The target was a beta-lactamase hydrolase domain-containing protein from Rhodobacterales.

Target sequence: MDIKTITDTYAVSAQIEPNDVQALVDAGFTTVICNRPDSEVPPALQAAEIKAAVEAAGLKFVINPVVHGQLTQDILDIQAREIETATGKCFAYCASGNRS

Starting binder sequence: SESEAERAIDRIARILGLGPGLRDALLALILAQFAAMDEEDEEESIELNGYRITYRKENGELVFELRRADADDDDDVIRLYARLN

The two are predicted to dock like this:
């Protein structure tokens, strides 16, 4: 898992797996945002599976998918709200477009 | 470079009056969109806080164009560039 720090309280990465969640707990993250639509990922990594692992670890999980080419103010408002209201650090894993 | 992209986004944030959370979200999500682009793609746009932000990848550069979303033909267009390499 290759985490990119945006600020001292907000970081991002590519797709995570359920087993990555403990590392997020240990790093002080309290919120996980899914920015990937399920259509981009195999079933084992779809939002429901990641949500189960995140919430089992006591973290907040937020679904805010970004379809390629469809970044909107509503998406940005949700992202900003979660960044600003997280009690610890906020983590998001990227949504990317479909295969080129 | 990432510092050039951050400076461009900071200028956009000042022009649009974005708070720090929206600035951070915009930076991270636009960079993710660019990472997903394979080559010079069609431009994408967002309407945010009354502005239209159009962005594209061009010759290794991130190119932004800003205009008011409710523009008529007199509105100015602001262009910003950030070298990614």
């Amino acid at each position: 898992m290759d985490i990119k720090t945006i600020t001292d309280t907000y970081a991002v990465s590519a797709q995570i797996e359920p087993n990555d969640v403990q590392a997020l707990v240990d790093a002080g993250f309290t919120t996980v945002i899914c920015n990937r639509p399920d259509s981009e990922v195999p079933p084992a990594l779809q939002a429901a599976e990641i949500k189960a692992a995140v919430e089992a670890a006591g973290l907040k999980f937020v679904i805010n998918p970004v379809v390629h080419g469809q970044l909107t103010q509503d998406i940005l408002d949700i992202q900003a709200r979660e960044i600003e209201t997280a009690t610890g650090k906020c983590f998001a894993y990227c949504a990317s477009g479909n295969r080129s | 470079s990432e510092s050039e992209a951050e400076r461009a986004i900071d200028r956009i944030a000042r022009i649009l009056g974005l708070g720090p959370g929206l600035r951070d979200a915009l930076l991270a999500l636009i960079l993710a969109q660019f990472a997903a682009m394979d080559e010079e793609d069609e431009e994408e746009s967002i309407e945010l806080n009354g502005y239209r932000i159009t962005y594209r990848k061009e010759n290794g550069e991130l190119v932004f164009e800003l205009r008011r979303a409710d523009a008529d033909d007199d509105d100015d267009v602001i262009r910003l560039y950030a070298r990614l390499n």

All structures and binding effects described here were predicted by computation, not measured.

Round 1 combined L26I, M37F, E47W and Y55A, and predicted affinity decreased sharply. Leu26, in the binder's second helix, had rested against target Leu76, while the other replaced residues only grazed the target. The variant could not be placed with confidence. Branching near the backbone at position 26, or a cavity left by Tyr55, might have been responsible.

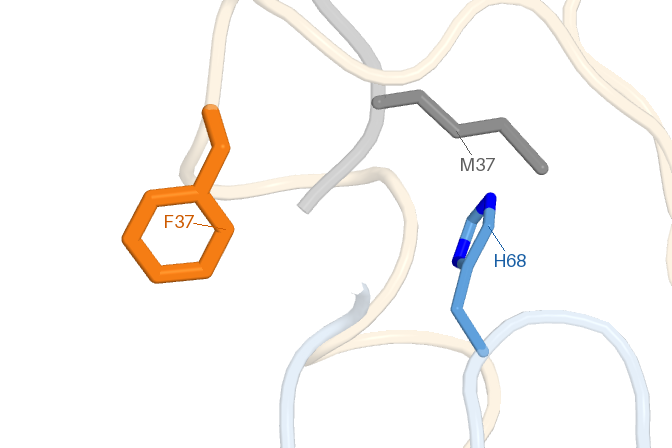
M37F near target His68, with the variant laid onto the earlier pose, the old side chain in gray, the new in orange and the target in blue. The close-ups each come from a single predicted structure, whose polar contacts are dashed; the text follows the consensus of the predictions, so the two can differ.

With L22Q, A25E, I30L and E44R, the design was far less likely to bind, by the model. Binder Leu22 had covered target Leu76 and Ala80, Ala25 had met target Gln79, and Glu44 had lain against target Gly69. No reliable pose emerged. Polar groups at 22 and 25 may have been costly to bury, though neither was tested alone.

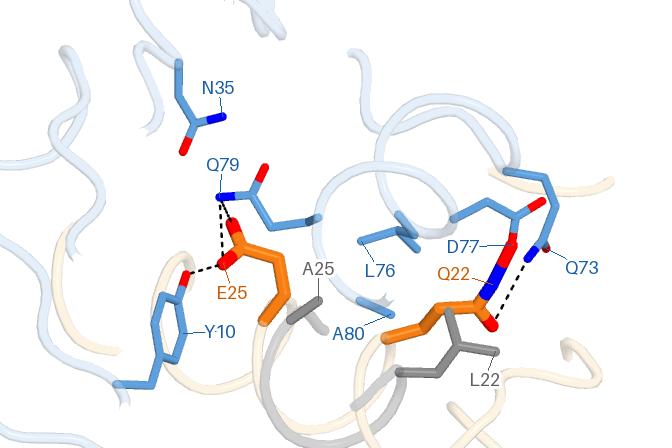
A25E and L22Q with target Tyr10, Asn35, Gln73, Leu76, Asp77, Gln79 and Ala80.

Round 3 introduced P20F, A36F, I46L and E47P and ranked worse. The binder's Phe36 reached target His68, Ala95 and Ser96, but its Leu46 lost isoleucine's contact with target Thr72, and Phe20 found no lasting partner. Proline at 47 also removed a backbone hydrogen-bond donor from the binder's first strand, which may have outweighed the added packing.

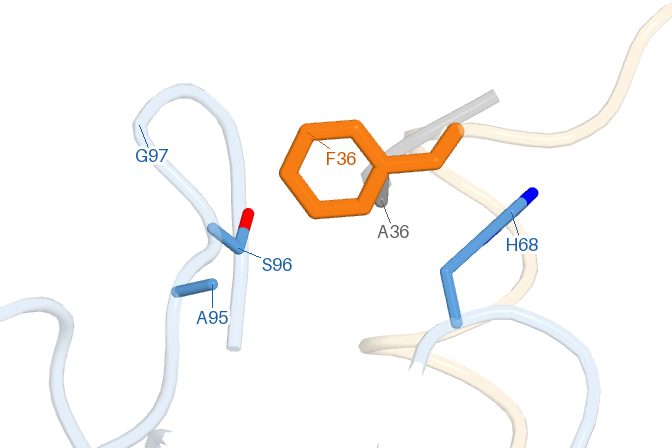
A36F with target His68, Ala95, Ser96 and Gly97.

G21Y, A25L, D38N and E44N were predicted to impair binding severely in round 4. Binder Gly21 had hydrogen-bonded through its backbone to target Glu84, and Ala25 had sat against the same target helix. Large side chains here plausibly held the helices apart, but the pose was too uncertain to confirm it.

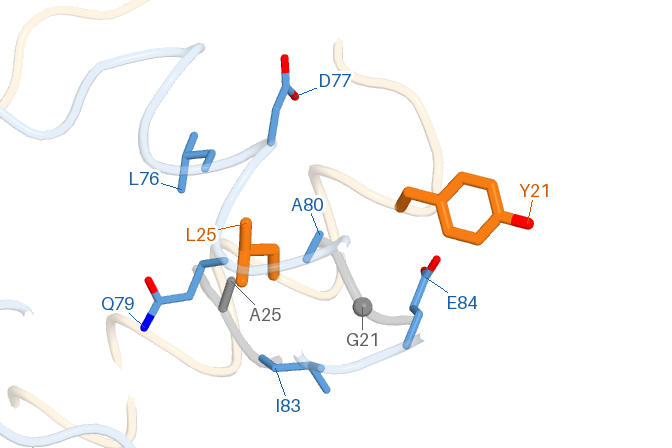
A25L and G21Y with target Leu76, Asp77, Gln79, Ala80, Ile83 and Glu84.

Round 5 brought L22M, Q33E, A36Q and I46V, and predicted affinity increased. The binder's flexible Met22 kept target Leu76 and Ala80 and also reached Asp77. Binder Glu33 retained the hydrogen bond to target His68 and added one to the backbone of Gly69, as suits a carboxylate facing a loop's amide groups. Binder Gln36 leaned on that histidine too, while the smaller Val46 held target Leu71 and Thr72 but released Leu76. Elsewhere, binder Ala25 gained target Ala80, and binder Asn49 lost its hydrogen bond to target Gln73. No replacement could be credited individually, and the whole set entered the parent sequence.

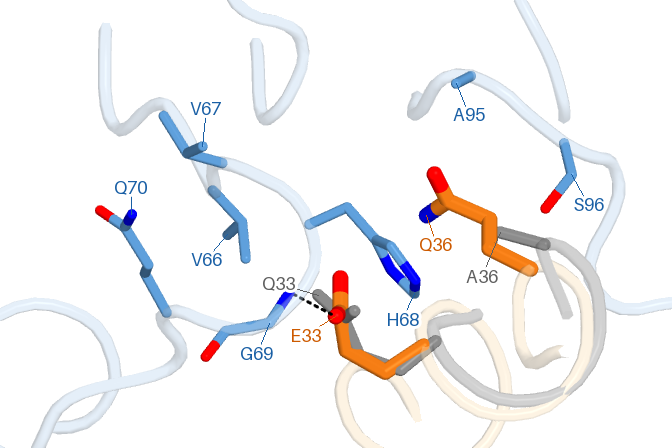
Q33E and A36Q with target Val66 through Gln70, Ala95 and Ser96.

F34L and E61L, in round 6, were predicted to improve binding. Neither position, in the binder's second helix and third strand respectively, touched the target steadily before or after. Binder Asn49 now hydrogen-bonded to target Gln73 through side chain and backbone, while binder Leu48 lost contact with that glutamine and Glu44 lost a hydrogen bond to target His68. The benefit may have come indirectly, through the binder's fold. Both replacements were carried forward.

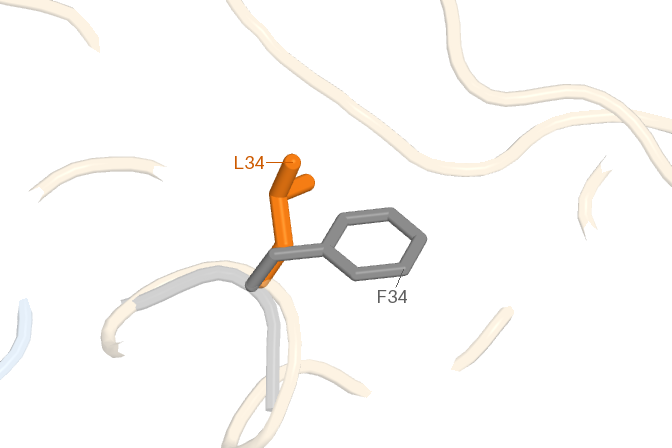
F34L, with no target residue close enough to draw.

Round 7 paired A32D with L48V and left predicted affinity about the same. Binder Ala32 had only brushed target Cys94, whereas aspartate settled against it and hydrogen-bonded to target Ser96 and Asn98. The shorter Val48, in the binder's first strand, largely withdrew from target Leu76. The parent sequence stayed unchanged.

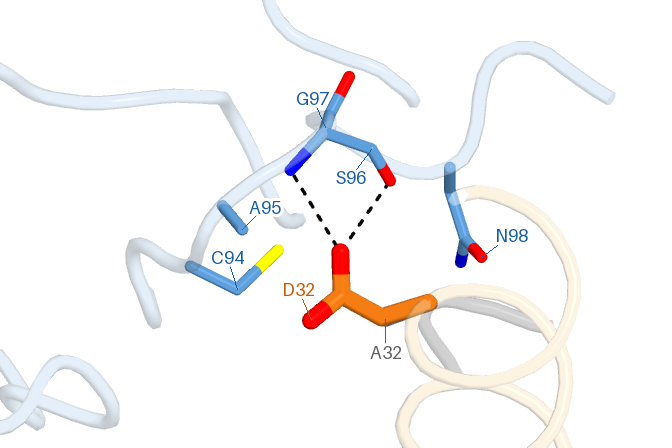
A32D with target Cys94 through Asn98.

The design also ranked level with the parent sequence in round 8, with G21A and A32D. Binder Ala21 traded glycine's hydrogen bond to target Glu84 for packing against Ala80, Ile83 and Glu84. Binder Asp32 formed the same bonds as before, which perhaps only repaid the cost of taking its charge out of water.

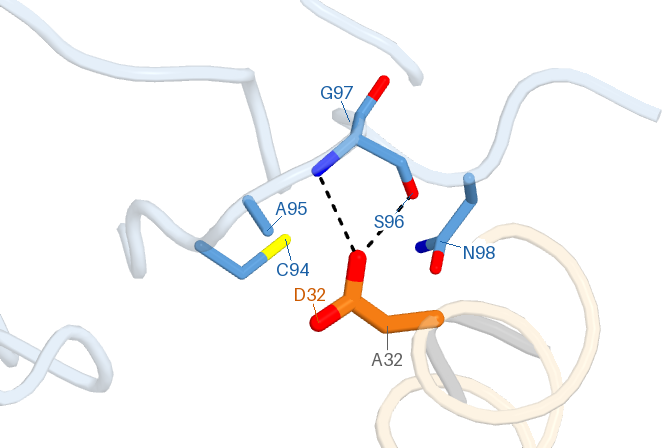
A32D beside target Cys94, Ala95, Ser96, Gly97 and Asn98.

In round 9, G21A and V77I made no appreciable difference to predicted binding. Binder Ala21 again nestled against the target helix, and loop position 77 of the binder had no persistent contact either way. There appeared to be room for a methyl group at 21, but no reward.

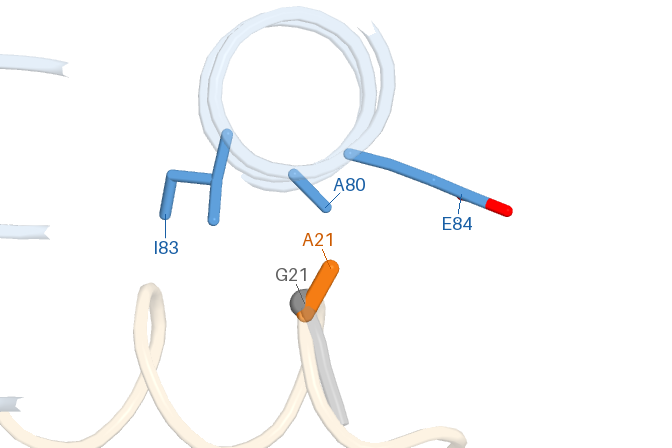
G21A with target Ala80, Ile83 and Glu84.

N49R and L62I were expected neither to help nor to hurt in round 10. Arginine in the binder's loop gave up asparagine's hydrogen bonds to target Gln73, and position 62 remained off the interface. Binder Glu44, Val46 and Leu48 regained contacts with target His68, Leu76 and Gln73, respectively, suggesting that this edge could settle in comparable ways.

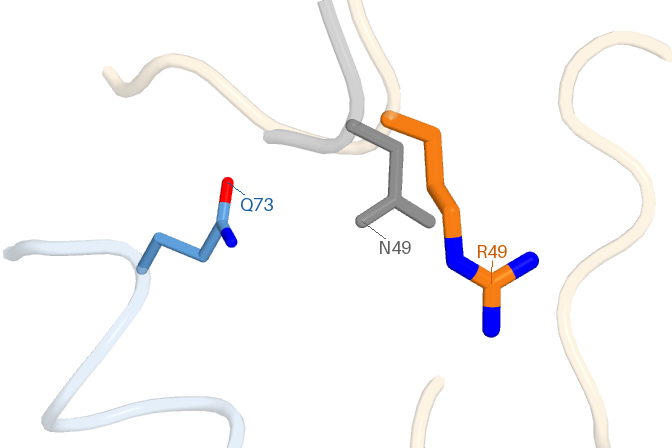
N49R with target Gln73.

Round 11, with E2A, A25E, L26V and D38L, ranked far worse. It removed binder Glu2's salt bridge to target Lys4, put a charge where Ala25 had fitted against target Gln79 and Ala80, and shortened the side chain facing target Leu76. No dependable complex was predicted. Every variant that enlarged binder Ala25 or replaced Leu26 had fared this way, although always with other replacements present.

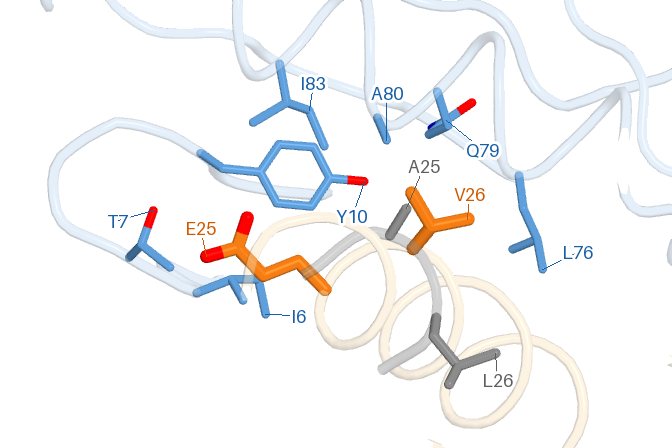
A25E and L26V with target Ile6, Thr7, Tyr10, Leu76, Gln79, Ala80 and Ile83.

L29Y and Q36T were expected to hurt in round 12. Binder Leu29 had spanned target Leu71 and Gln79, but tyrosine kept only Leu71. Further along that helix, binder Asp24, Ala25 and Leu26 lost target Tyr10, Ala80 and Leu76, respectively, as though the ring had levered the helix away. Binder Thr36, like the glutamine before it, made only glancing contact.

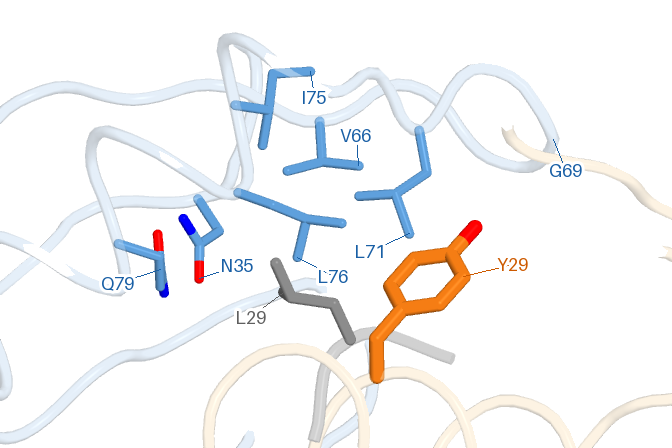
L29Y with target Asn35, Val66, Gly69, Leu71, Ile75, Leu76 and Gln79.

Predicted affinity held steady with R14A and Y55W in round 13. Tryptophan in the binder's second strand pressed against target Leu71, which tyrosine had hardly reached, while binder Asn49 lost its backbone bond to target Gln73. Position 14, in the binder's first helix, made no regular contact. The extra hydrophobic packing brought no evident net gain.

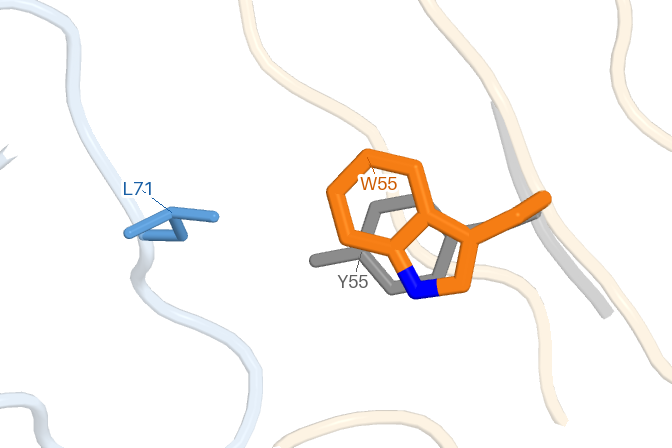
Y55W with target Leu71.

Round 14 joined G21A and L48V, and the design was about as likely to bind, by the model. Binder Ala21 again met target Ala80, Ile83 and Glu84, while Val48 loosened from target Leu76. Together with round 9, this suggested that shortening Leu48 cost little.

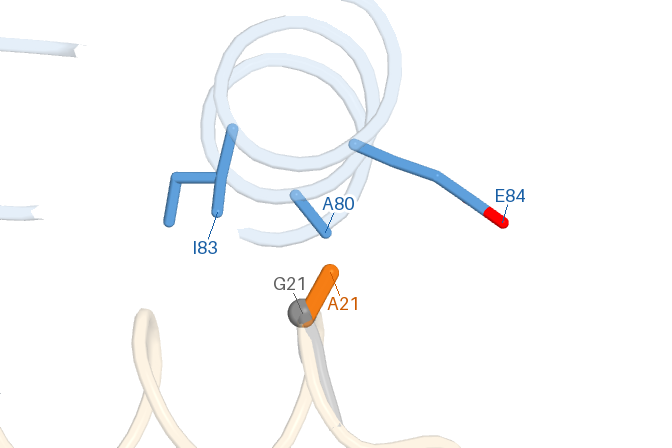
G21A beside target Ala80, Ile83 and Glu84.

A32D and I78T left the ranking essentially unmoved in round 15. Binder Asp32 once more bonded to target Ser96 and Asn98, and position 78, in the binder's fourth strand, stayed clear of the target. These hydrogen bonds had now appeared in different pairings without any predicted advantage.

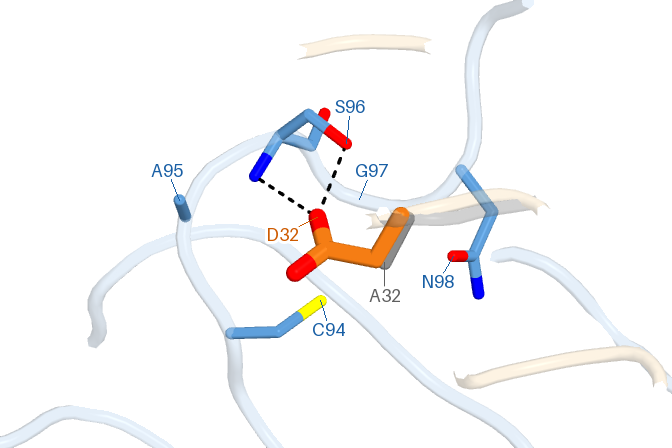
A32D and target residues Cys94 to Asn98.

Round 16 applied M22Y, E33S, A35W and D38E, and predicted affinity decreased. Binder Tyr22 kept methionine's partners and added a hydrogen bond to target Asp77, Trp35 reached target Lys4 and Arg99, and Glu38 had no steady contact. However, the short Ser33 lost glutamate's hold on target His68 and Gly69, and binder Ala25 and Val46 slipped from target Ala80 and Thr72. Losing the loop anchor was a plausible cause, though it was not isolated.

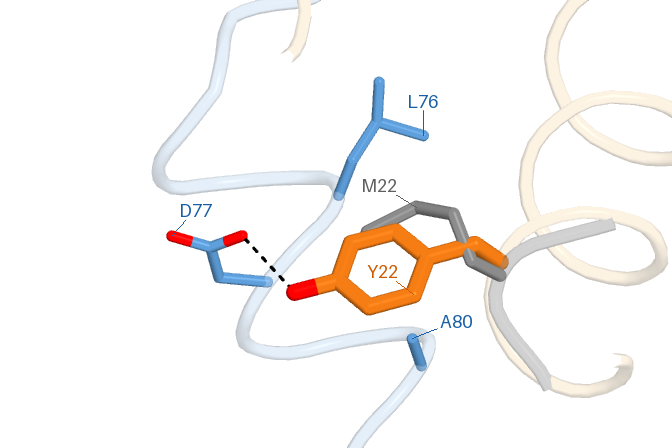
M22Y with target Leu76, Asp77 and Ala80.

The best design was the parent sequence from round 6, carrying L22M, Q33E, F34L, A36Q, I46V and E61L. It ranked better than the start, with a confidently predicted interface.

Final binder sequence: SESEAERAIDRIARILGLGPGMRDALLALILAELAQMDEEDEEESVELNGYRITYRKENGLLVFELRRADADDDDDVIRLYARLN

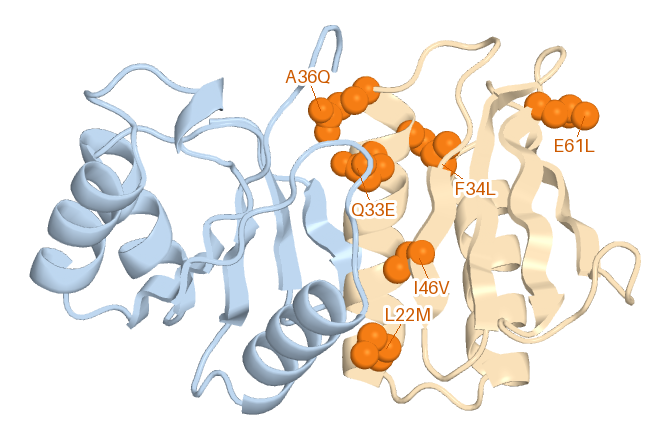
The final complex, with the target in pale blue, the binder in pale orange and side chains differing from the start as orange spheres.

Overall, the predictions favored a close-fitting binder second helix. That meant glycine or alanine at 21, alanine at 25, and methionine at 22 with leucines at 26 and 29 to cover target Leu71, Leu76, Gln79 and Ala80. Binder Asp24 and Ala28 met target Tyr10, and Val46 covered target Leu71 and Thr72. The favored polar contacts were binder Glu33 with target His68 and Gly69, and binder Glu2 with target Lys4, while position 49 tolerated losing its hydrogen bonds.

The predictions disfavored designs with a large residue at binder position 21 or 25, a β-branched one at 26, tyrosine at 29, serine at 33 or a replacement for Glu44, although each came with other changes. Additional contacts from binder positions 21, 32 and 55 were tolerated but gave no predicted gain.